The target was an N-acetyltransferase from the Bacteroidota/Chlorobiota group.

Target sequence: MANPPPFDVEIDKLTRSIENAISGDSFKTQTLELTTNDLKRLKKSEWLFDWKSEVKQVDKTVYKLVILENTSIIQGLISLQDRGDHIFMALIESSKFNRGAEKVYLGVPGNLVAFACKLSFDKGYGGYVSFESKTKLKEHYQKSLGAHVLFGNVMALDTKAAHKLIHQYFPEN

Starting minibinder sequence: MKLGDLSKERLFIIAYLRKSGLDDDADAFIEYIKKNKDKEISDEKYKKILELIKEMGDSPETFLDKFIKLIDED

Predicted structure:
Amino acid sequence: MANPPPFDVEIDKLTRSIENAISGDSFKTQTLELTTNDLKRLKKSEWLFDWKSEVKQVDKTVYKLVILENTSIIQGLISLQDRGDHIFMALIESSKFNRGAEKVYLGVPGNLVAFACKLSFDKGYGGYVSFESKTKLKEHYQKSLGAHVLFGNVMALDTKAAHKLIHQYFPEN
Amino acid sequence: MKLGDLSKERLFIIAYLRKSGLDDDADAFIEYIKKNKDKEISDEKYKKILELIKEMGDSPETFLDKFIKLIDED
């Protein structure tokens, strides 16, 4: 079986909404399970990873990040796997227009990670989330997400780090 | 400390077993922890748990049986 590629995304902003990189306008988001209709509309020119194959994996669920006012445009994708006591983030990707120096929106990867933490809390796993990082990005994830190294390139967020992200993404009273 | 109070160690063990292709062992470990969460772990046993974790790099397939034996010891 093919192993998912390690995380190689920049965490640029941790907010409940995503932000237009030019105008600064903020747009509230939601994270929804990817539908079969969504799969039909995924363009290979827009997505690096084979999300059609990922959705077929029995133990994984793929979620899409969308703006509330325009749910037909997928801003980013994440594949999550229930590991029995925590959530594993198996694959993450911002849409092509949200990558690089000319990205349209800031905050896409952070929203997806925060959702994974929320799911971990919802399942009673205490917010624990794990993922595999590129070697050169481990320090970046320690600083941006509060993640720590478990072993090799496997990293995790503990309850404290996850709670901090949830507070930033889902501010509560 | 109680067995159910392990957190970072439990996460490491499960992630390592699954990375090693030992998903059945990881599932069994999770169930064992759930069933035995209130069992007291002495400081001496905790140190021995850490030693078993260090040994996982050599022989991860033997970890679960050794862990259960260690916890069941008096």
């Amino acid at each position: 079986m093919a192993n998912p590629p390690p995380f190689d995304v920049e965490i640029d902003k941790l907010t409940r909404s995503i932000e237009n990189a030019i105008s600064g306008d903020s747009f509230k988001t939601q994270t929804l399970e990817l539908t079969t209709n969504d799969l039909k509309r995924l363009k290979k020119s827009e997505w690096l990873f084979d999300w059609k194959s990922e959705v077929k994996q029995v133990d994984k669920t793929v979620y899409k990040l969308v703006i509330l006012e325009n749910t037909s445009i997928i801003q980013g994708l994440i594949s999550l796997q229930d590991r029995g006591d925590h959530i594993f983030m198996a694959l993450i990707e911002s849409s092509k227009f949200n990558r690089g120096a000319e990205k349209v929106y800031l905050g896409v990867p952070g929203n997806l990670v925060a959702f994974a933490c929320k799911l971990s809390f919802d399942k009673g796993y205490g917010g624990y989330v794990s993922f595999e990082s590129k070697t050169k990005l481990k320090e970046h994830y320690q600083k941006s997400l509060g993640a720590h190294v478990l072993f090799g390139n496997v990293m995790a967020l503990d309850t404290k780090a996850a709670h901090k992200l949830i507070h930033q993404y889902f501010p509560e009273n | 400390m109680k067995l159910g109070d392990l957190s970072k160690e439990r996460l490491f063990i499960i992630a390592y077993l699954r990375k090693s292709g030992l998903d059945d062992d990881a599932d069994a470990f999770i169930e064992y922890i759930k069933k035995n969460k209130d069992k007291e772990i002495s400081d001496e046993k905790y140190k021995k748990i850490l030693e078993l974790i260090k040994e996982m790099g050599d022989s991860p397939e033997t970890f679960l049986d050794k862990f259960i034996k260690l916890i069941d010891e008096d």

All structures and outcomes described here were computational predictions, and none was tested experimentally.

## Variant 1: F12E

F12, on helix 1 of the binder, rested against target residues L150 and F151. With F12E, the design was predicted to be a poorer binder than the starting sequence, which remained the incumbent. The variant could not be placed reliably on the target. Glutamate probably suited this nonpolar strand surface poorly, since covering a charge there would cost hydration.

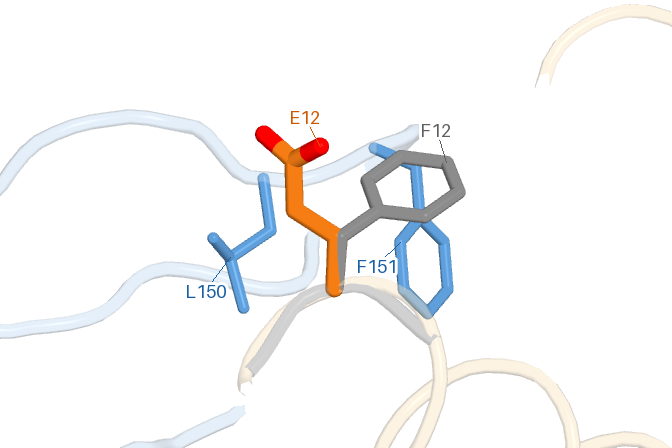
F12E near target L150 and F151, with the variant overlaid on the earlier pose, the old side chain in gray, the new in orange and target residues in blue. Throughout, dashed lines are the polar contacts of just the one model drawn; the text goes by what most predictions agree on, which may be fewer bonds.

## Variant 2: I30R

I30, on binder helix 2, touched G84 in a target loop. I30R pushed predicted binding downward and was dropped. No dependable binding mode emerged. A long, charged side chain may have been difficult to accommodate against the exposed backbone of a glycine.

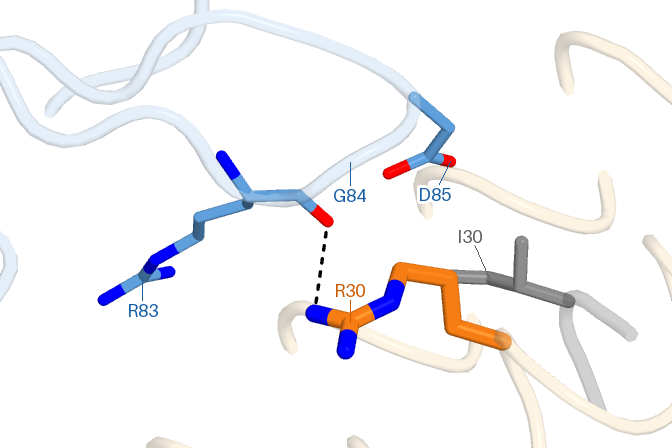
I30R beside target R83, G84 and D85.

## Variant 3: L11P and I14E

On binder helix 1, L11 contacted target H86, Y128 and L150, while I14 lay against target D85. For L11P with I14E, the prediction was weaker binding, and the incumbent stood. The geometry of the complex was uncertain. Proline could have distorted the helix and glutamate could have repelled D85, but the two effects were not separated.

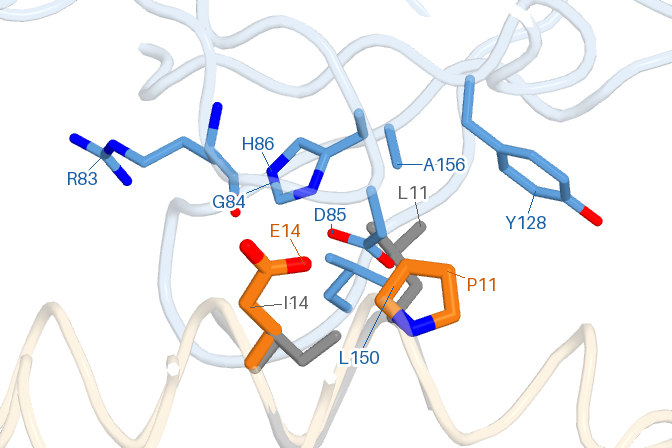
L11P and I14E overlaid on the earlier pose, with target residues including D85, H86, Y128 and L150.

## Variant 4: R18Q

R18, on binder helix 1, leaned against target R83 and hydrogen-bonded to its backbone, bringing two positive charges close together. The binder bearing R18Q was predicted to engage the target more tightly than the incumbent did, and took its place. Q18 kept both the packing and the hydrogen bond. The neutral amide probably relieved the repulsion while still serving as a hydrogen-bonding partner.

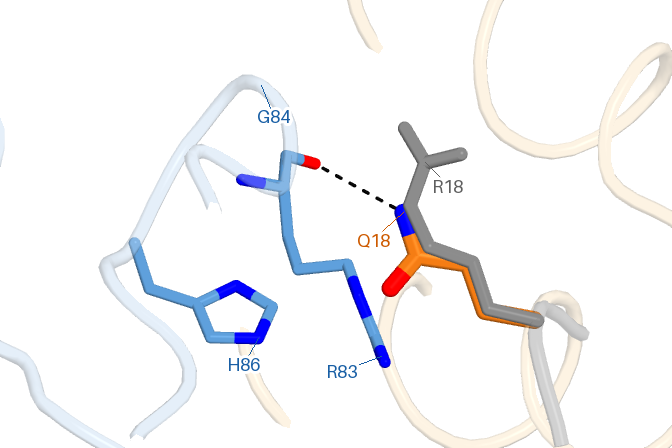
R18Q with target R83, G84 and H86.

## Variant 5: I30L

In the new incumbent, binder I30 touched both G84 and D85 of the target. According to the structural model, I30L greatly decreased binding, so isoleucine was retained. The variant lacked a well-defined position on the target, leaving no contacts to explain so large an effect from so conservative a replacement.

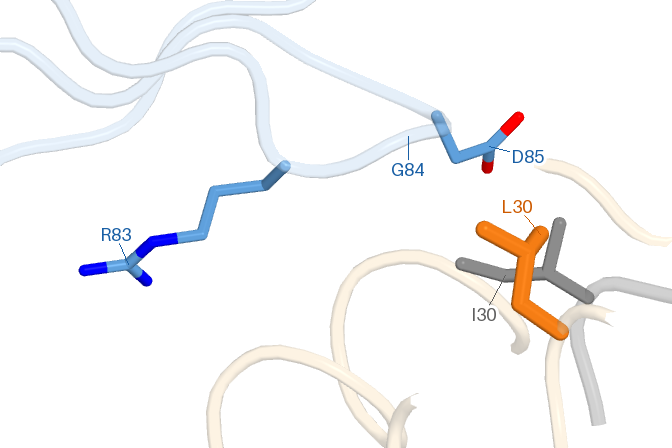
I30L next to target R83, G84 and D85.

## Variant 6: I14T

Binder I14 presented a purely hydrocarbon side chain to the acidic target residue D85. Engineered into the incumbent, I14T tightened predicted binding by a wide margin and was carried forward with R18Q. T14 stayed against D85 and also hydrogen-bonded to it, while binder R10 gained a hydrogen bond to the D85 backbone. Threonine is branched like isoleucine but smaller, and its hydroxyl likely gave the aspartate a polar partner that isoleucine could not supply.

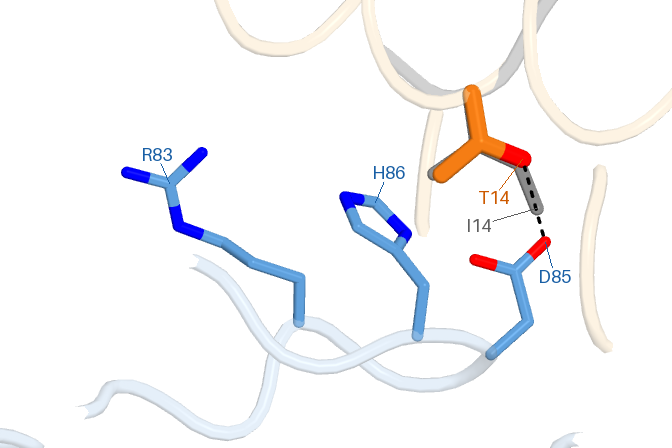
I14T with target R83, D85 and H86.

## Variant 7: A15W

The methyl group of A15, on binder helix 1, met target F151. A15W gave a design expected to be a far poorer binder than the incumbent, and it was discarded. W15 reached target R83, F88, S130, L150, F151 and V154, and hydrogen-bonded to H86 and S130. Elsewhere, binder S7 gained a hydrogen bond to target Y128, and binder K8 met target H148. However, binder R10, F12 and Y16 lost their packing against target D85, L150 and F151, respectively. The bulky indole may have shifted the helix out of a better fit.

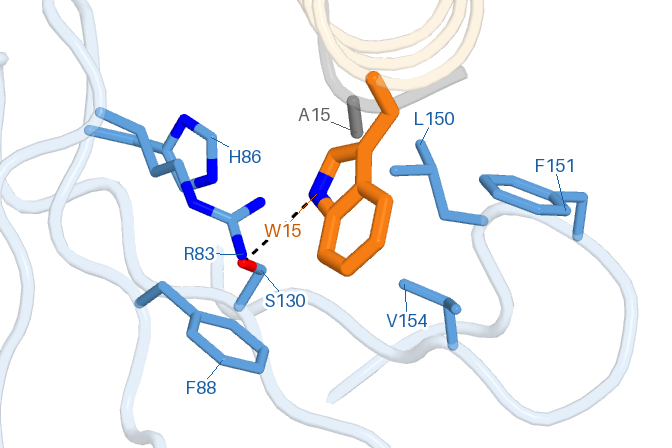
A15W among target R83, H86, F88, S130, L150, F151 and V154.

## Variant 8: F12Y and I30Y

Binder F12 covered target L150 and F151, and binder I30 adjoined target G84 and D85. Together, F12Y and I30Y drove computed binding sharply downward, and neither was kept. The model offered no trustworthy arrangement of the complex. A hydroxyl on the nonpolar patch or a large ring against the loop could have been responsible, but neither replacement was examined alone.

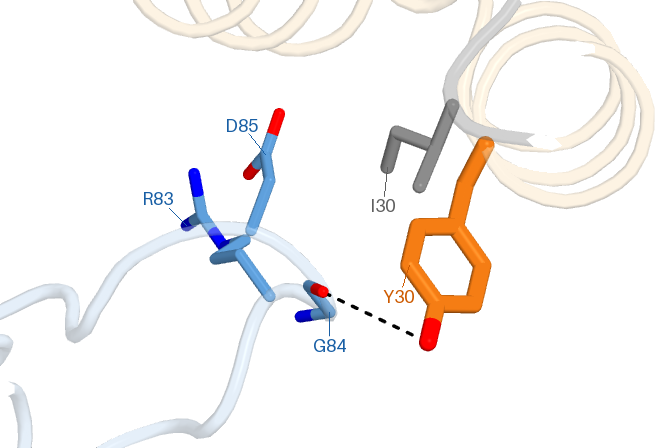
I30Y beside target R83, G84 and D85.

## Variant 9: G57Y

G57, on binder helix 3, made no consistent contact with the target. For G57Y, the prediction was essentially no difference in binding, and glycine stayed. Y57 also found no lasting partner, presumably because the position lay outside the interface.

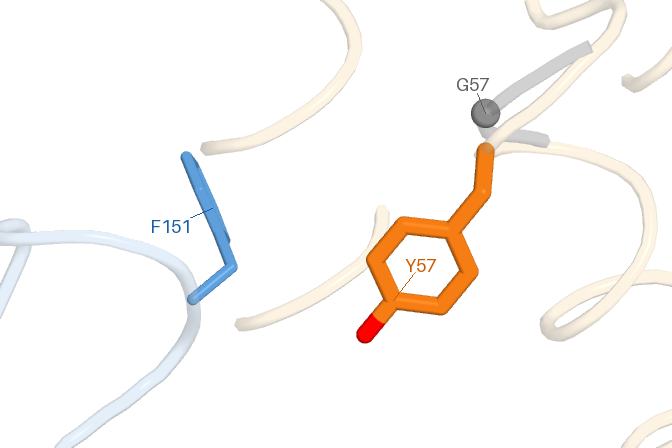
G57Y shown with target F151.

## Variant 10: R10L

R10, on binder helix 1, held target D85 through a salt bridge, packing and a hydrogen bond to its backbone. The binder bearing R10L was predicted to engage the target far less tightly than the incumbent did, and was set aside. L10 only grazed D85. Being shorter and uncharged, leucine could reproduce neither polar interaction, which likely accounted for the loss.

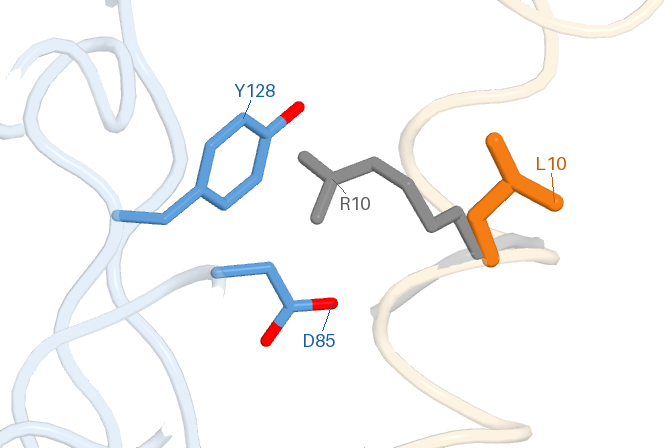
R10L with target D85 and Y128.

## Variant 11: K8R and L11V

On binder helix 1, K8 made only marginal contact with target Y128, while L11 sat against target H86, Y128 and L150. According to the structural model, K8R with L11V increased binding, and both replacements entered the incumbent. R8 packed against target Y128 and H148, made a backbone hydrogen bond with Y128 and formed a salt bridge with target D158. V11 kept H86 and Y128 but no longer reached L150. In addition, binder S7 hydrogen-bonded to target Y128, and binder T14 touched target H86. The broad guanidinium group plausibly added an anchor, and the smaller valine may have let the helix settle closer, but neither could be credited individually.

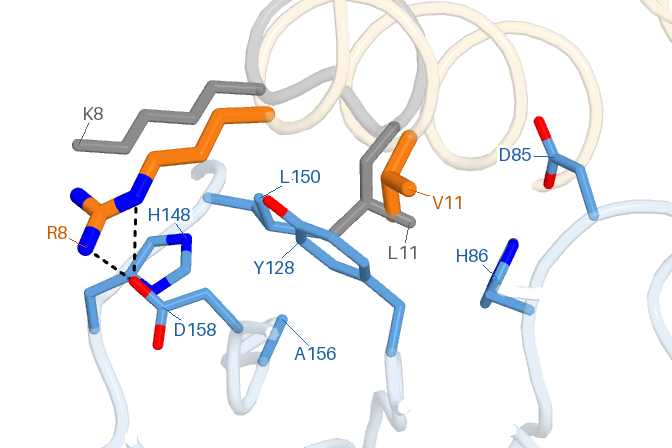
K8R and L11V with target residues including H86, Y128, H148, L150 and D158.

## Variant 12: F12I

The ring of binder F12 still spanned target L150 and F151. Introduced into the incumbent, F12I roughly preserved predicted binding and was not adopted. I12 retained L150 but lost F151, and the salt bridge from binder R8 to target D158 disappeared. The contacts did not explain why these losses cost so little. Set beside F12E, the result suggested that nonpolar character mattered more here than aromaticity.

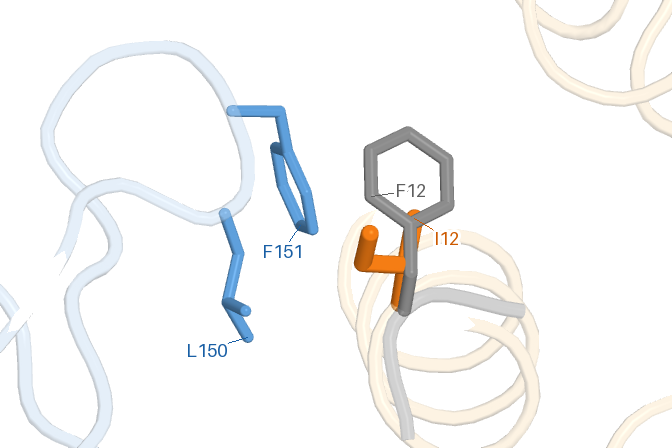
F12I near target L150 and F151.

## Variant 13: I30L and K34Q

On binder helix 2, I30 bordered target G84 and D85, whereas K34 had no persistent target partner. With I30L and K34Q, the design was expected to bind on par with the incumbent, which was left unchanged. L30 touched the same loop residues, Q34 made no stable contact, and binder R10 lost its hydrogen bond to the target D85 backbone. This contrasted with the large penalty for I30L in variant 5. The intervening replacements on helix 1 may have made the interface more tolerant, although compensation by K34Q could not be excluded.

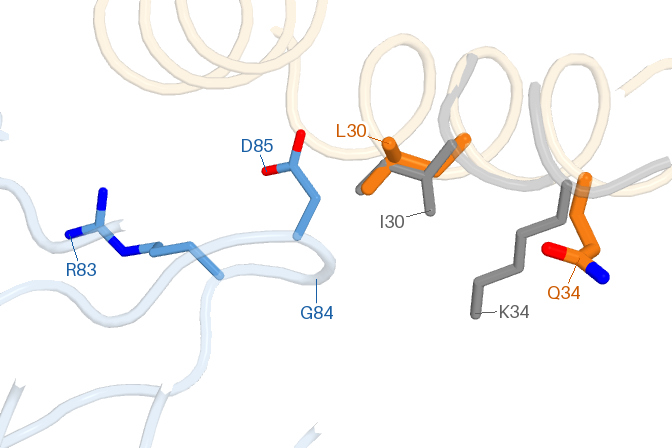
I30L and K34Q with target R83, G84 and D85.

## Variant 14: A15E

Binder A15 remained tucked against target F151. A15E pushed modelled binding steeply downward and was rejected. E15 nevertheless formed a salt bridge with target R83, hydrogen-bonded to target H86 and S130, and contacted target L150, F151 and V154. These interactions may not have repaid the cost of burying a carboxylate among nonpolar residues. Because tryptophan also fared badly, a preference for a small side chain was the simplest shared explanation.

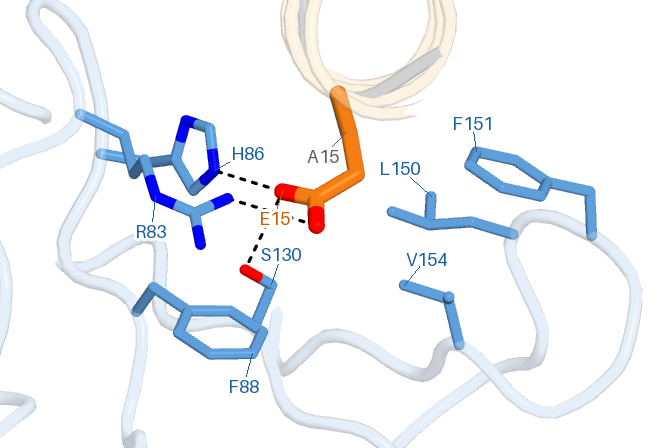
A15E among target R83, H86, F88, S130, L150, F151 and V154.

## Variant 15: V11T

Binder V11 nestled against target H86 and Y128. For V11T, the prediction was no appreciable change in binding, and valine was retained. T11 kept both contacts, although binder S7 lost its hydrogen bond to target Y128. Threonine resembles valine in shape, and these partly polar rings probably tolerated its hydroxyl.

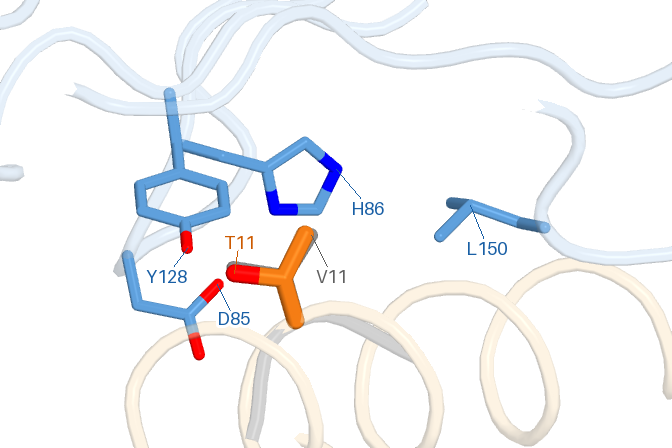
V11T with target D85, H86, Y128 and L150.

## Final design and target preferences

The best design was variant 11, which carried K8R, L11V, I14T and R18Q. It was predicted to bind far better than the starting sequence, and its interface was modelled with confidence.

Final sequence: MKLGDLSRERVFITAYLQKSGLDDDADAFIEYIKKNKDKEISDEKYKKILELIKEMGDSPETFLDKFIKLIDED

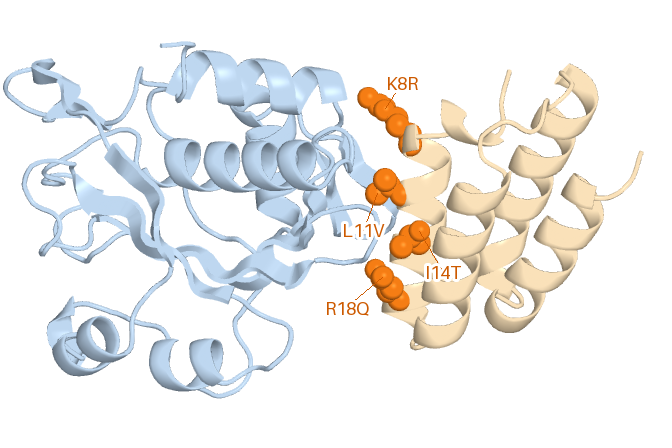
The final complex, with the target in pale blue, the binder in pale orange and side chains differing from the start as orange spheres.

The predictions favored a binder whose helix 1 offered polar partners to the target loops. Target D85 was best served by arginine at binder position 10 and a small hydroxyl-bearing residue at 14, and target R83 by a neutral hydrogen-bonding residue at 18. Arginine at 8, reaching target Y128, H148 and D158, was favored in combination with a compact branched residue at 11, either valine or threonine.

Against the target strand residues L150 and F151, the predictions favored a hydrophobic side chain at binder position 12 and alanine at 15. Binder Y16 and K19 also contacted F151, with K19 forming a salt bridge to target E132, but neither was varied, nor was binder S7 beside target Y128. On helix 2, isoleucine was the safest choice at 30, with leucine tolerated in only one setting.

The predictions disfavored an acidic residue at binder position 12, arginine at 18 or 30, loss of the arginine at 10, and proline at 11 combined with glutamate at 14. They also argued against a bulky or acidic residue at 15, even when it added contacts.